The site on this bacterial OmpR/PhoB-type domain-containing protein poses a mixed chemical problem. A binder must cover exposed aromatic and aliphatic side chains, spread over helices and loops, while accommodating the charged and hydroxyl groups that lie among them.

Target sequence: MSQLVTRQGKKITLKPREYELLEYLMRHAGQVVTRTMLLEDVWDFHFDPQTSVVESHISRLRSKIDRGFPVELLATIRGAGYRLGGD

The starting design is a 91-residue minibinder that meets the site with two helices: NPPSNLTEEEQKALVKKVMAFMLRYFAESKEALKSSPPSNFEPLLKAIEKMSNKAIGYLQEKGVSAELVEEVRKELQEQFNKLKELVKELQ

Folding the sequences together gives this model.
Amino acid sequence: MSQLVTRQGKKITLKPREYELLEYLMRHAGQVVTRTMLLEDVWDFHFDPQTSVVESHISRLRSKIDRGFPVELLATIRGAGYRLGGD
Amino acid sequence: NPPSNLTEEEQKALVKKVMAFMLRYFAESKEALKSSPPSNFEPLLKAIEKMSNKAIGYLQEKGVSAELVEEVRKELQEQFNKLKELVKELQ
Repeated sequence: MSQLVTRQGKKITLKPREYELLEYLMRHAGQVVTRTMLLEDVWDFHFDPQTSVVESHISRLRSKIDRGFPVELLATIRGAGYRLGGD
Repeated sequence: NPPSNLTEEEQKALVKKVMAFMLRYFAESKEALKSSPPSNFEPLLKAIEKMSNKAIGYLQEKGVSAELVEEVRKELQEQFNKLKELVKELQ
């Protein structure tokens, strides 16, 4: 089932996995979270050496929570992973 | 171990693919450690260790020979040990 979150008064509808991803990133707000952490802790990853599931969900989440806002909350940290908040 | 349907060449190719996959994630873990406060080190290490164990299980499930699996285990352990040494240096 879809989940509703708000940012600055705007309602944003997230699909279940998108909500789980956001919740995980919020628990680690301000910290770098690797693709490995996301695969293991959000997806309970069943090993597949060709997966791209993290990248696609990050892209969709970013477009939903940051599009139309002056400050981007979801950053890509080149070579390391992702960070929600913390500049 | 169950008999493998993979030829020796197919097993080696699969090992190379899995190692390439894991080395990329070890490189990301290394960079993340350098940008992280010490409180974030344990979750980072636990995640890559868990994925390493799953990579070994994957090769075993595909019927890769015990000899090749052991070589991969040694390489992944060495990579993990390098991360643990980095953690000591950063503290």

All structures and binding effects described here are computed predictions, and none has been measured. Each candidate makes one replacement in the template, meaning the best design so far. Replacements always refer to the binder.

## Candidate 1: A55M

A55, on helix 2, rests against target F47. With methionine here, predicted affinity decreases. M55 still touches F47, but binder M22, M51 and K54 all lose contact with that ring. The longer side chain probably crowds an arrangement for which alanine leaves room. The template keeps A55.

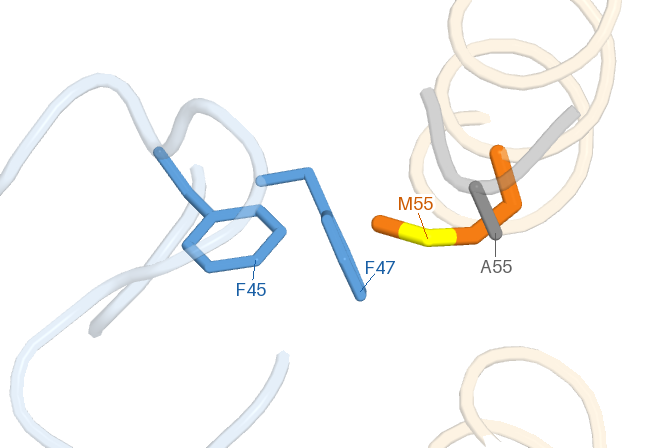
A55M beside target F45 and F47, with the old side chain in gray, the new one in orange and target residues in blue. These views use one predicted model apiece and draw its polar contacts as dashes; the text follows the consensus of the predictions, so the two can differ.

## Candidate 2: E28M

E28, on helix 1, forms a salt bridge with target R35 and lies against target G79 and A80. The methionine variant is far less likely to bind, by the model, and is set aside. No reliable bound arrangement emerges, so the cause can only be inferred: methionine offers length but no negative charge to pair with the arginine.

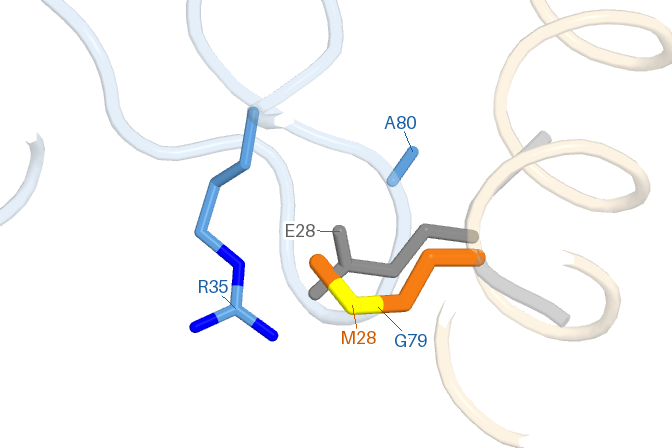
E28M laid onto the earlier design's pose, with target R35, G79 and A80.

## Candidate 3: N40M

N40, on helix 2, touches target Q31 and hydrogen-bonds to the backbone of target V32. The candidate is predicted to bind more tightly. M40 gives up the hydrogen bond, retains Q31 and reaches target H28 and M37. Broader nonpolar packing plausibly outweighs the lost polar interaction. N40M enters the template.

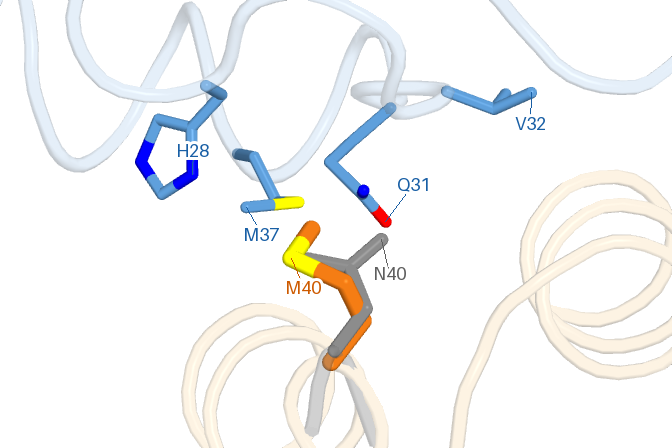
N40M with target H28, Q31, V32 and M37.

## Candidate 4: E28N

Asparagine takes the place of the glutamate that pairs with target R35 beside G79 and A80. Predicted affinity decreases sharply, and E28 stays. The binder cannot be placed with confidence. A shorter, neutral amide can form hydrogen bonds but no salt bridge, which suggests that polarity alone is insufficient here.

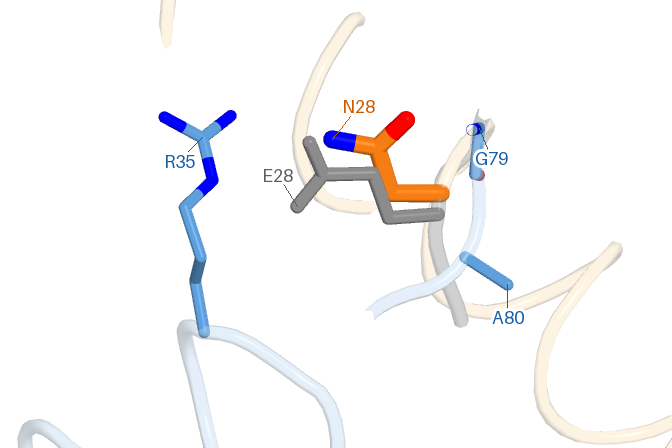
E28N superimposed on the earlier design's pose, near target R35, G79 and A80.

## Candidate 5: A32V

Binder A32, on helix 1, only grazes target V32, T34 and A80. Valine is expected to reduce affinity greatly, and the template is unchanged. The prediction yields no dependable complex. Branching close to the backbone may demand more room than this position has, and valine also favors helices less than alanine does.

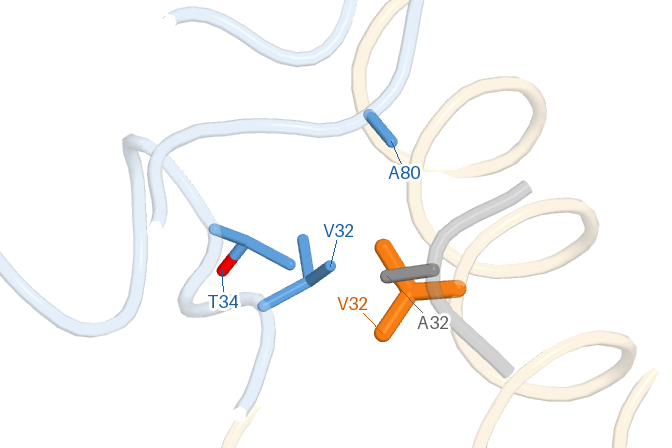
Binder replacement A32V with target V32, T34 and A80.

## Candidate 6: K17F

K17, on helix 1, lies against target P49. With phenylalanine, the design is predicted to bind far more weakly, so lysine is retained. The bound geometry is uncertain. One possibility is that a bulky, rigid ring fits poorly beside a loop to which flexible lysine can adapt.

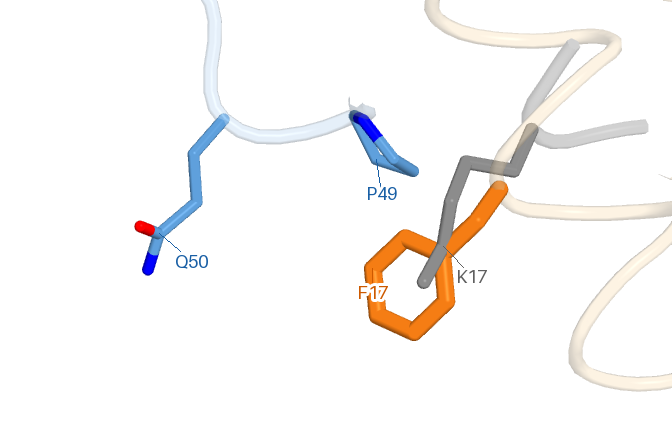
K17F near target P49 and Q50.

## Candidate 7: E28D

Aspartate shortens by one methylene the acidic side chain that contacts target R35, G79 and A80. By the model, this candidate is much less likely to bind, and it is not carried forward. No convincing binding mode is found. Together with the methionine and asparagine variants, this suggests that the position needs both the charge and the reach of glutamate.

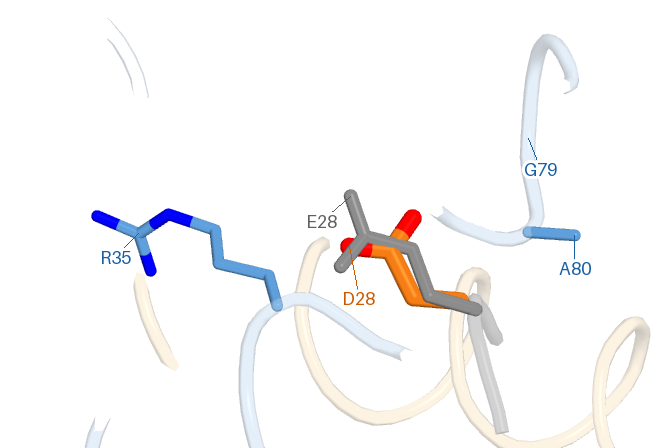
E28D with target R35, G79 and A80.

## Candidate 8: K50T

K50, on helix 2, leans on target E40. Predicted affinity decreases with threonine, and the template keeps lysine. T50 still touches E40, so the contacts do not explain the decline. Loss of positive charge near an acidic surface, or the lower helix propensity of threonine, may contribute.

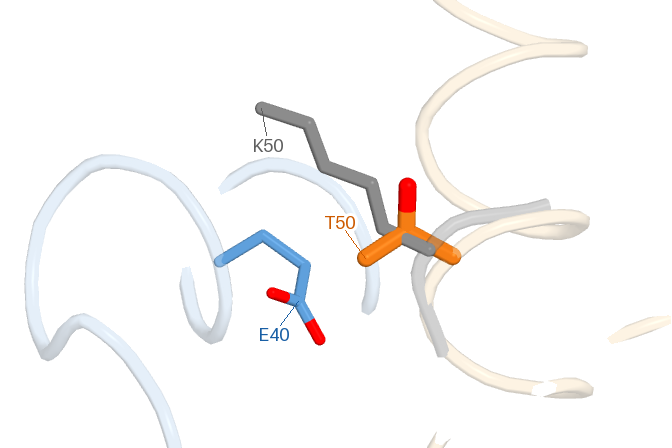
K50T beside target E40.

## Candidate 9: S29T

S29, on helix 1, makes only glancing contact with target T34. Threonine is expected to enhance affinity. T29 brushes target T36 as well as T34. Its added methyl group may fill a small gap while the hydroxyl is preserved, although such light contacts offer only a tentative explanation. S29T joins N40M in the template.

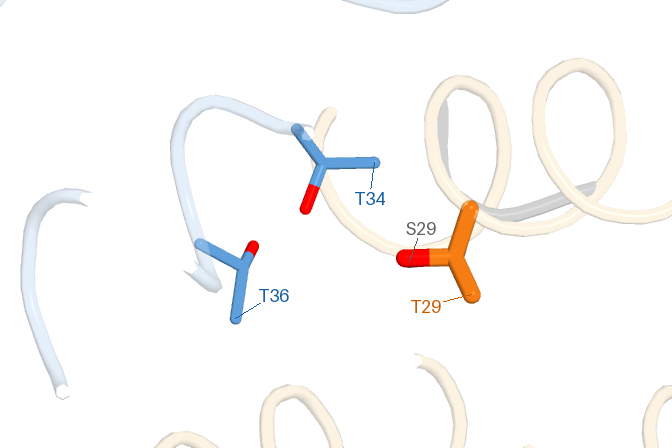
S29T with target T34 and T36.

## Candidate 10: Y25H

In the current template, Y25 on helix 1 sits against target R35 and L39. With histidine, predicted affinity increases. H25 keeps the R35 contact, loses L39 and forms a hydrogen bond to target T36, while binder F21 gains contact with target F45. The smaller ring probably places a polar group within reach of the threonine and lets neighboring aromatics settle closer. Y25H is carried forward.

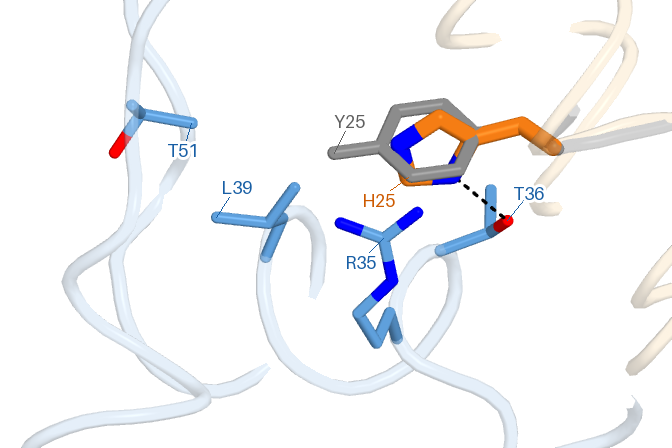
Y25H among target R35, T36, L39 and T51.

## Candidate 11: I48V

I48, on helix 2, contacts target T36. Shortening it to valine leaves predicted affinity about the same. V48 still meets T36, and binder H25 now packs against that residue too, perhaps compensating for the missing carbon. The template retains I48.

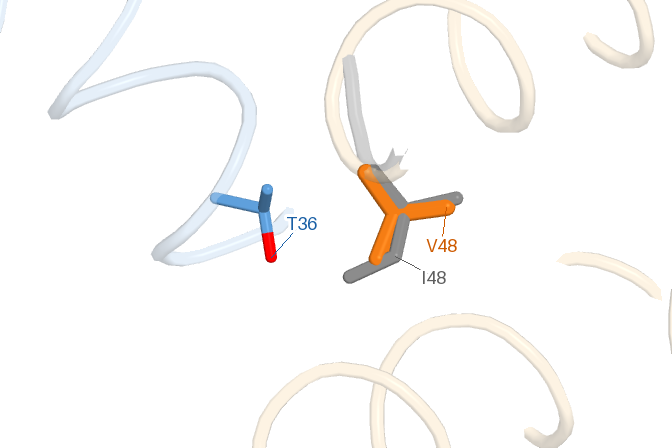
I48V beside target T36.

## Candidate 12: S35V

Binder S35, on helix 1, scarcely reaches target V32. The valine variant is about as likely to bind as the template, by the model, and is not adopted. V35 makes fuller contact with V32, and binder M40 regains a contact with target H28 that had lapsed in the template. This extra packing apparently brings little net benefit.

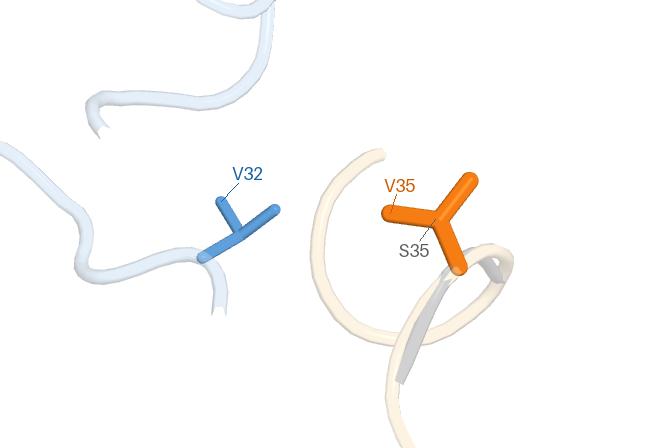
S35V next to target V32.

## Candidate 13: K17A

Alanine replaces the lysine that rests on target P49. Predicted affinity is essentially unchanged, and K17 stays. A17 only skims target P49 and Q50. Lysine's charge and packing therefore seem dispensable, and the phenylalanine result more likely reflects the added ring than the missing lysine.

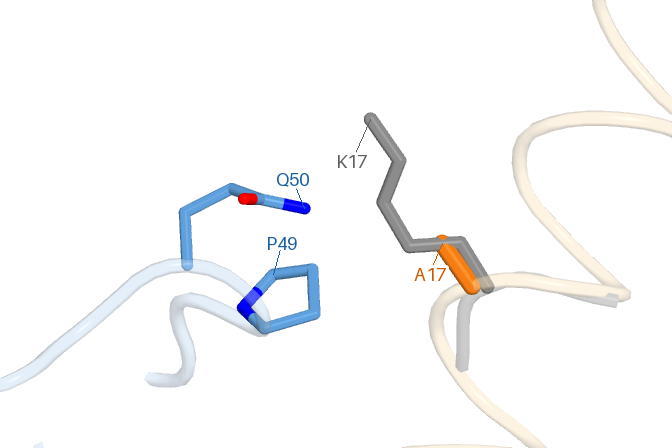
K17A near target P49 and Q50.

## Candidate 14: Y58F

Y58, on helix 2, covers target F47 and P49. With phenylalanine, the design is predicted to bind about as tightly as before. F58 preserves both contacts, suggesting that the ring does the work and the hydroxyl adds little. The template keeps tyrosine.

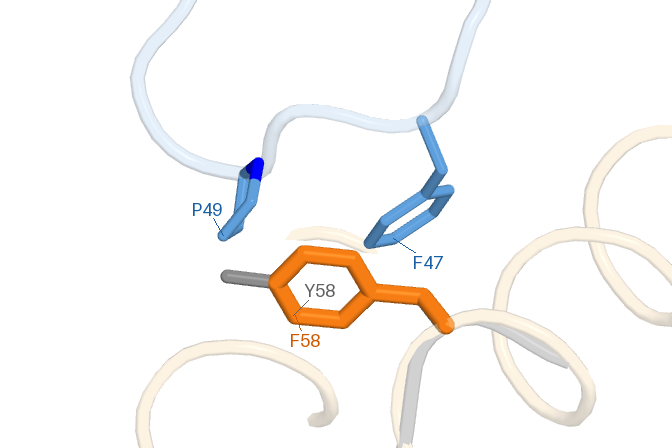
Y58F with target F47 and P49.

## Candidate 15: K50R

Arginine replaces the lysine lying against target E40. No appreciable change in affinity is expected, and K50 is retained. R50 forms salt bridges with target E40 and D41, and binder M40 again touches target H28. Exposed ion pairs often gain little because they compete with water. Taken with the threonine variant, this suggests that either long, basic side chain is sufficient.

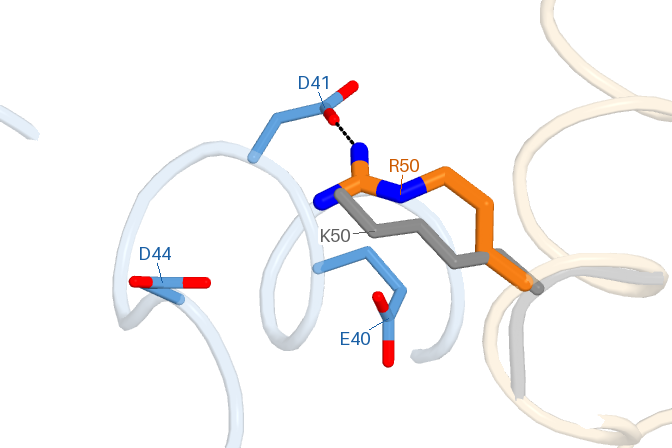
K50R with target E40, D41 and D44.

## Candidate 16: M51S

M51, on helix 2, nestles among target T36, L39, F45 and F47. Predicted affinity holds roughly steady with serine. S51 loses that packing but hydrogen-bonds to target E40 through both backbone and side chain, while binder K54 gains packing against F45. These interactions may offset the lost nonpolar contact. M51 remains in the template.

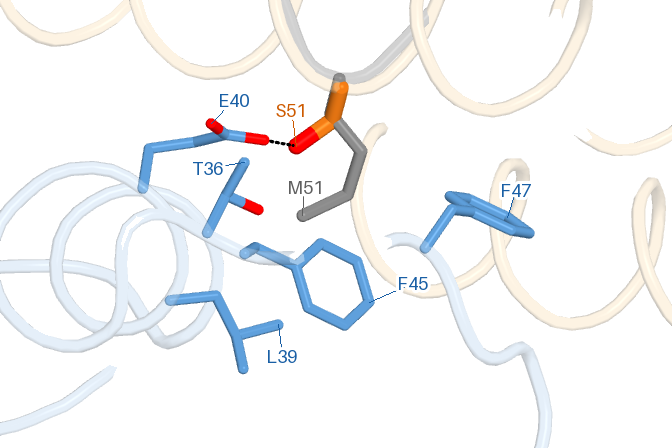
M51S among target T36, L39, E40, F45 and F47.

## Overall ranking and site preferences

The best design in the series is candidate 10, which combines Y25H, S29T and N40M. It is predicted to bind far more tightly than the starting design, and its interface is modelled with confidence.

Final sequence: NPPSNLTEEEQKALVKKVMAFMLRHFAETKEALKSSPPSMFEPLLKAIEKMSNKAIGYLQEKGVSAELVEEVRKELQEQFNKLKELVKELQ

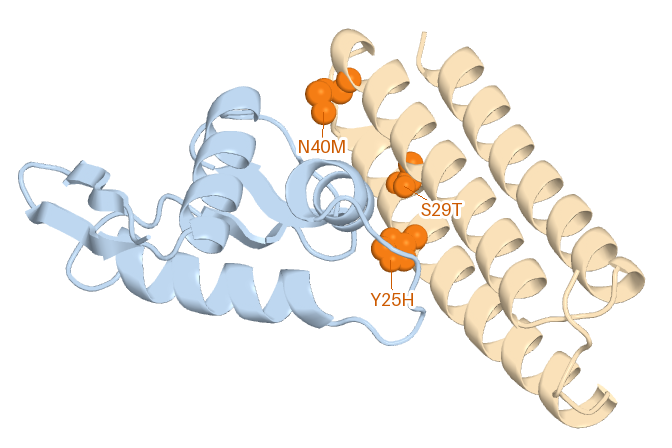
The whole final complex, with the target in pale blue, the binder in pale orange and the side chains changed by Y25H, S29T and N40M as orange spheres.

The predictions favor a binder that surrounds the target's F45, F47 and P49 with nonpolar surface, supplied here by V18, F21, M22, M51, A55 and Y58. Either tyrosine or phenylalanine serves at binder position 58, and position 51 can exchange packing for serine's hydrogen bonds. Binder L44, A47 and I48 cover target T36 and M37, with valine also tolerated at 48. Facing target E40, lysine or arginine suits binder position 50, while binder K54, which is not varied, supplies a salt bridge.

Around target R35, the predictions favor glutamate at binder position 28 for the salt bridge and histidine at 25 for a hydrogen bond to target T36. They also favor threonine at 29 and a methionine at 40 that reaches target M37. They argue against neutralizing or shortening binder E28, placing threonine at 50, and adding bulk where space appears limited: phenylalanine at 17, valine at 32 or methionine at 55.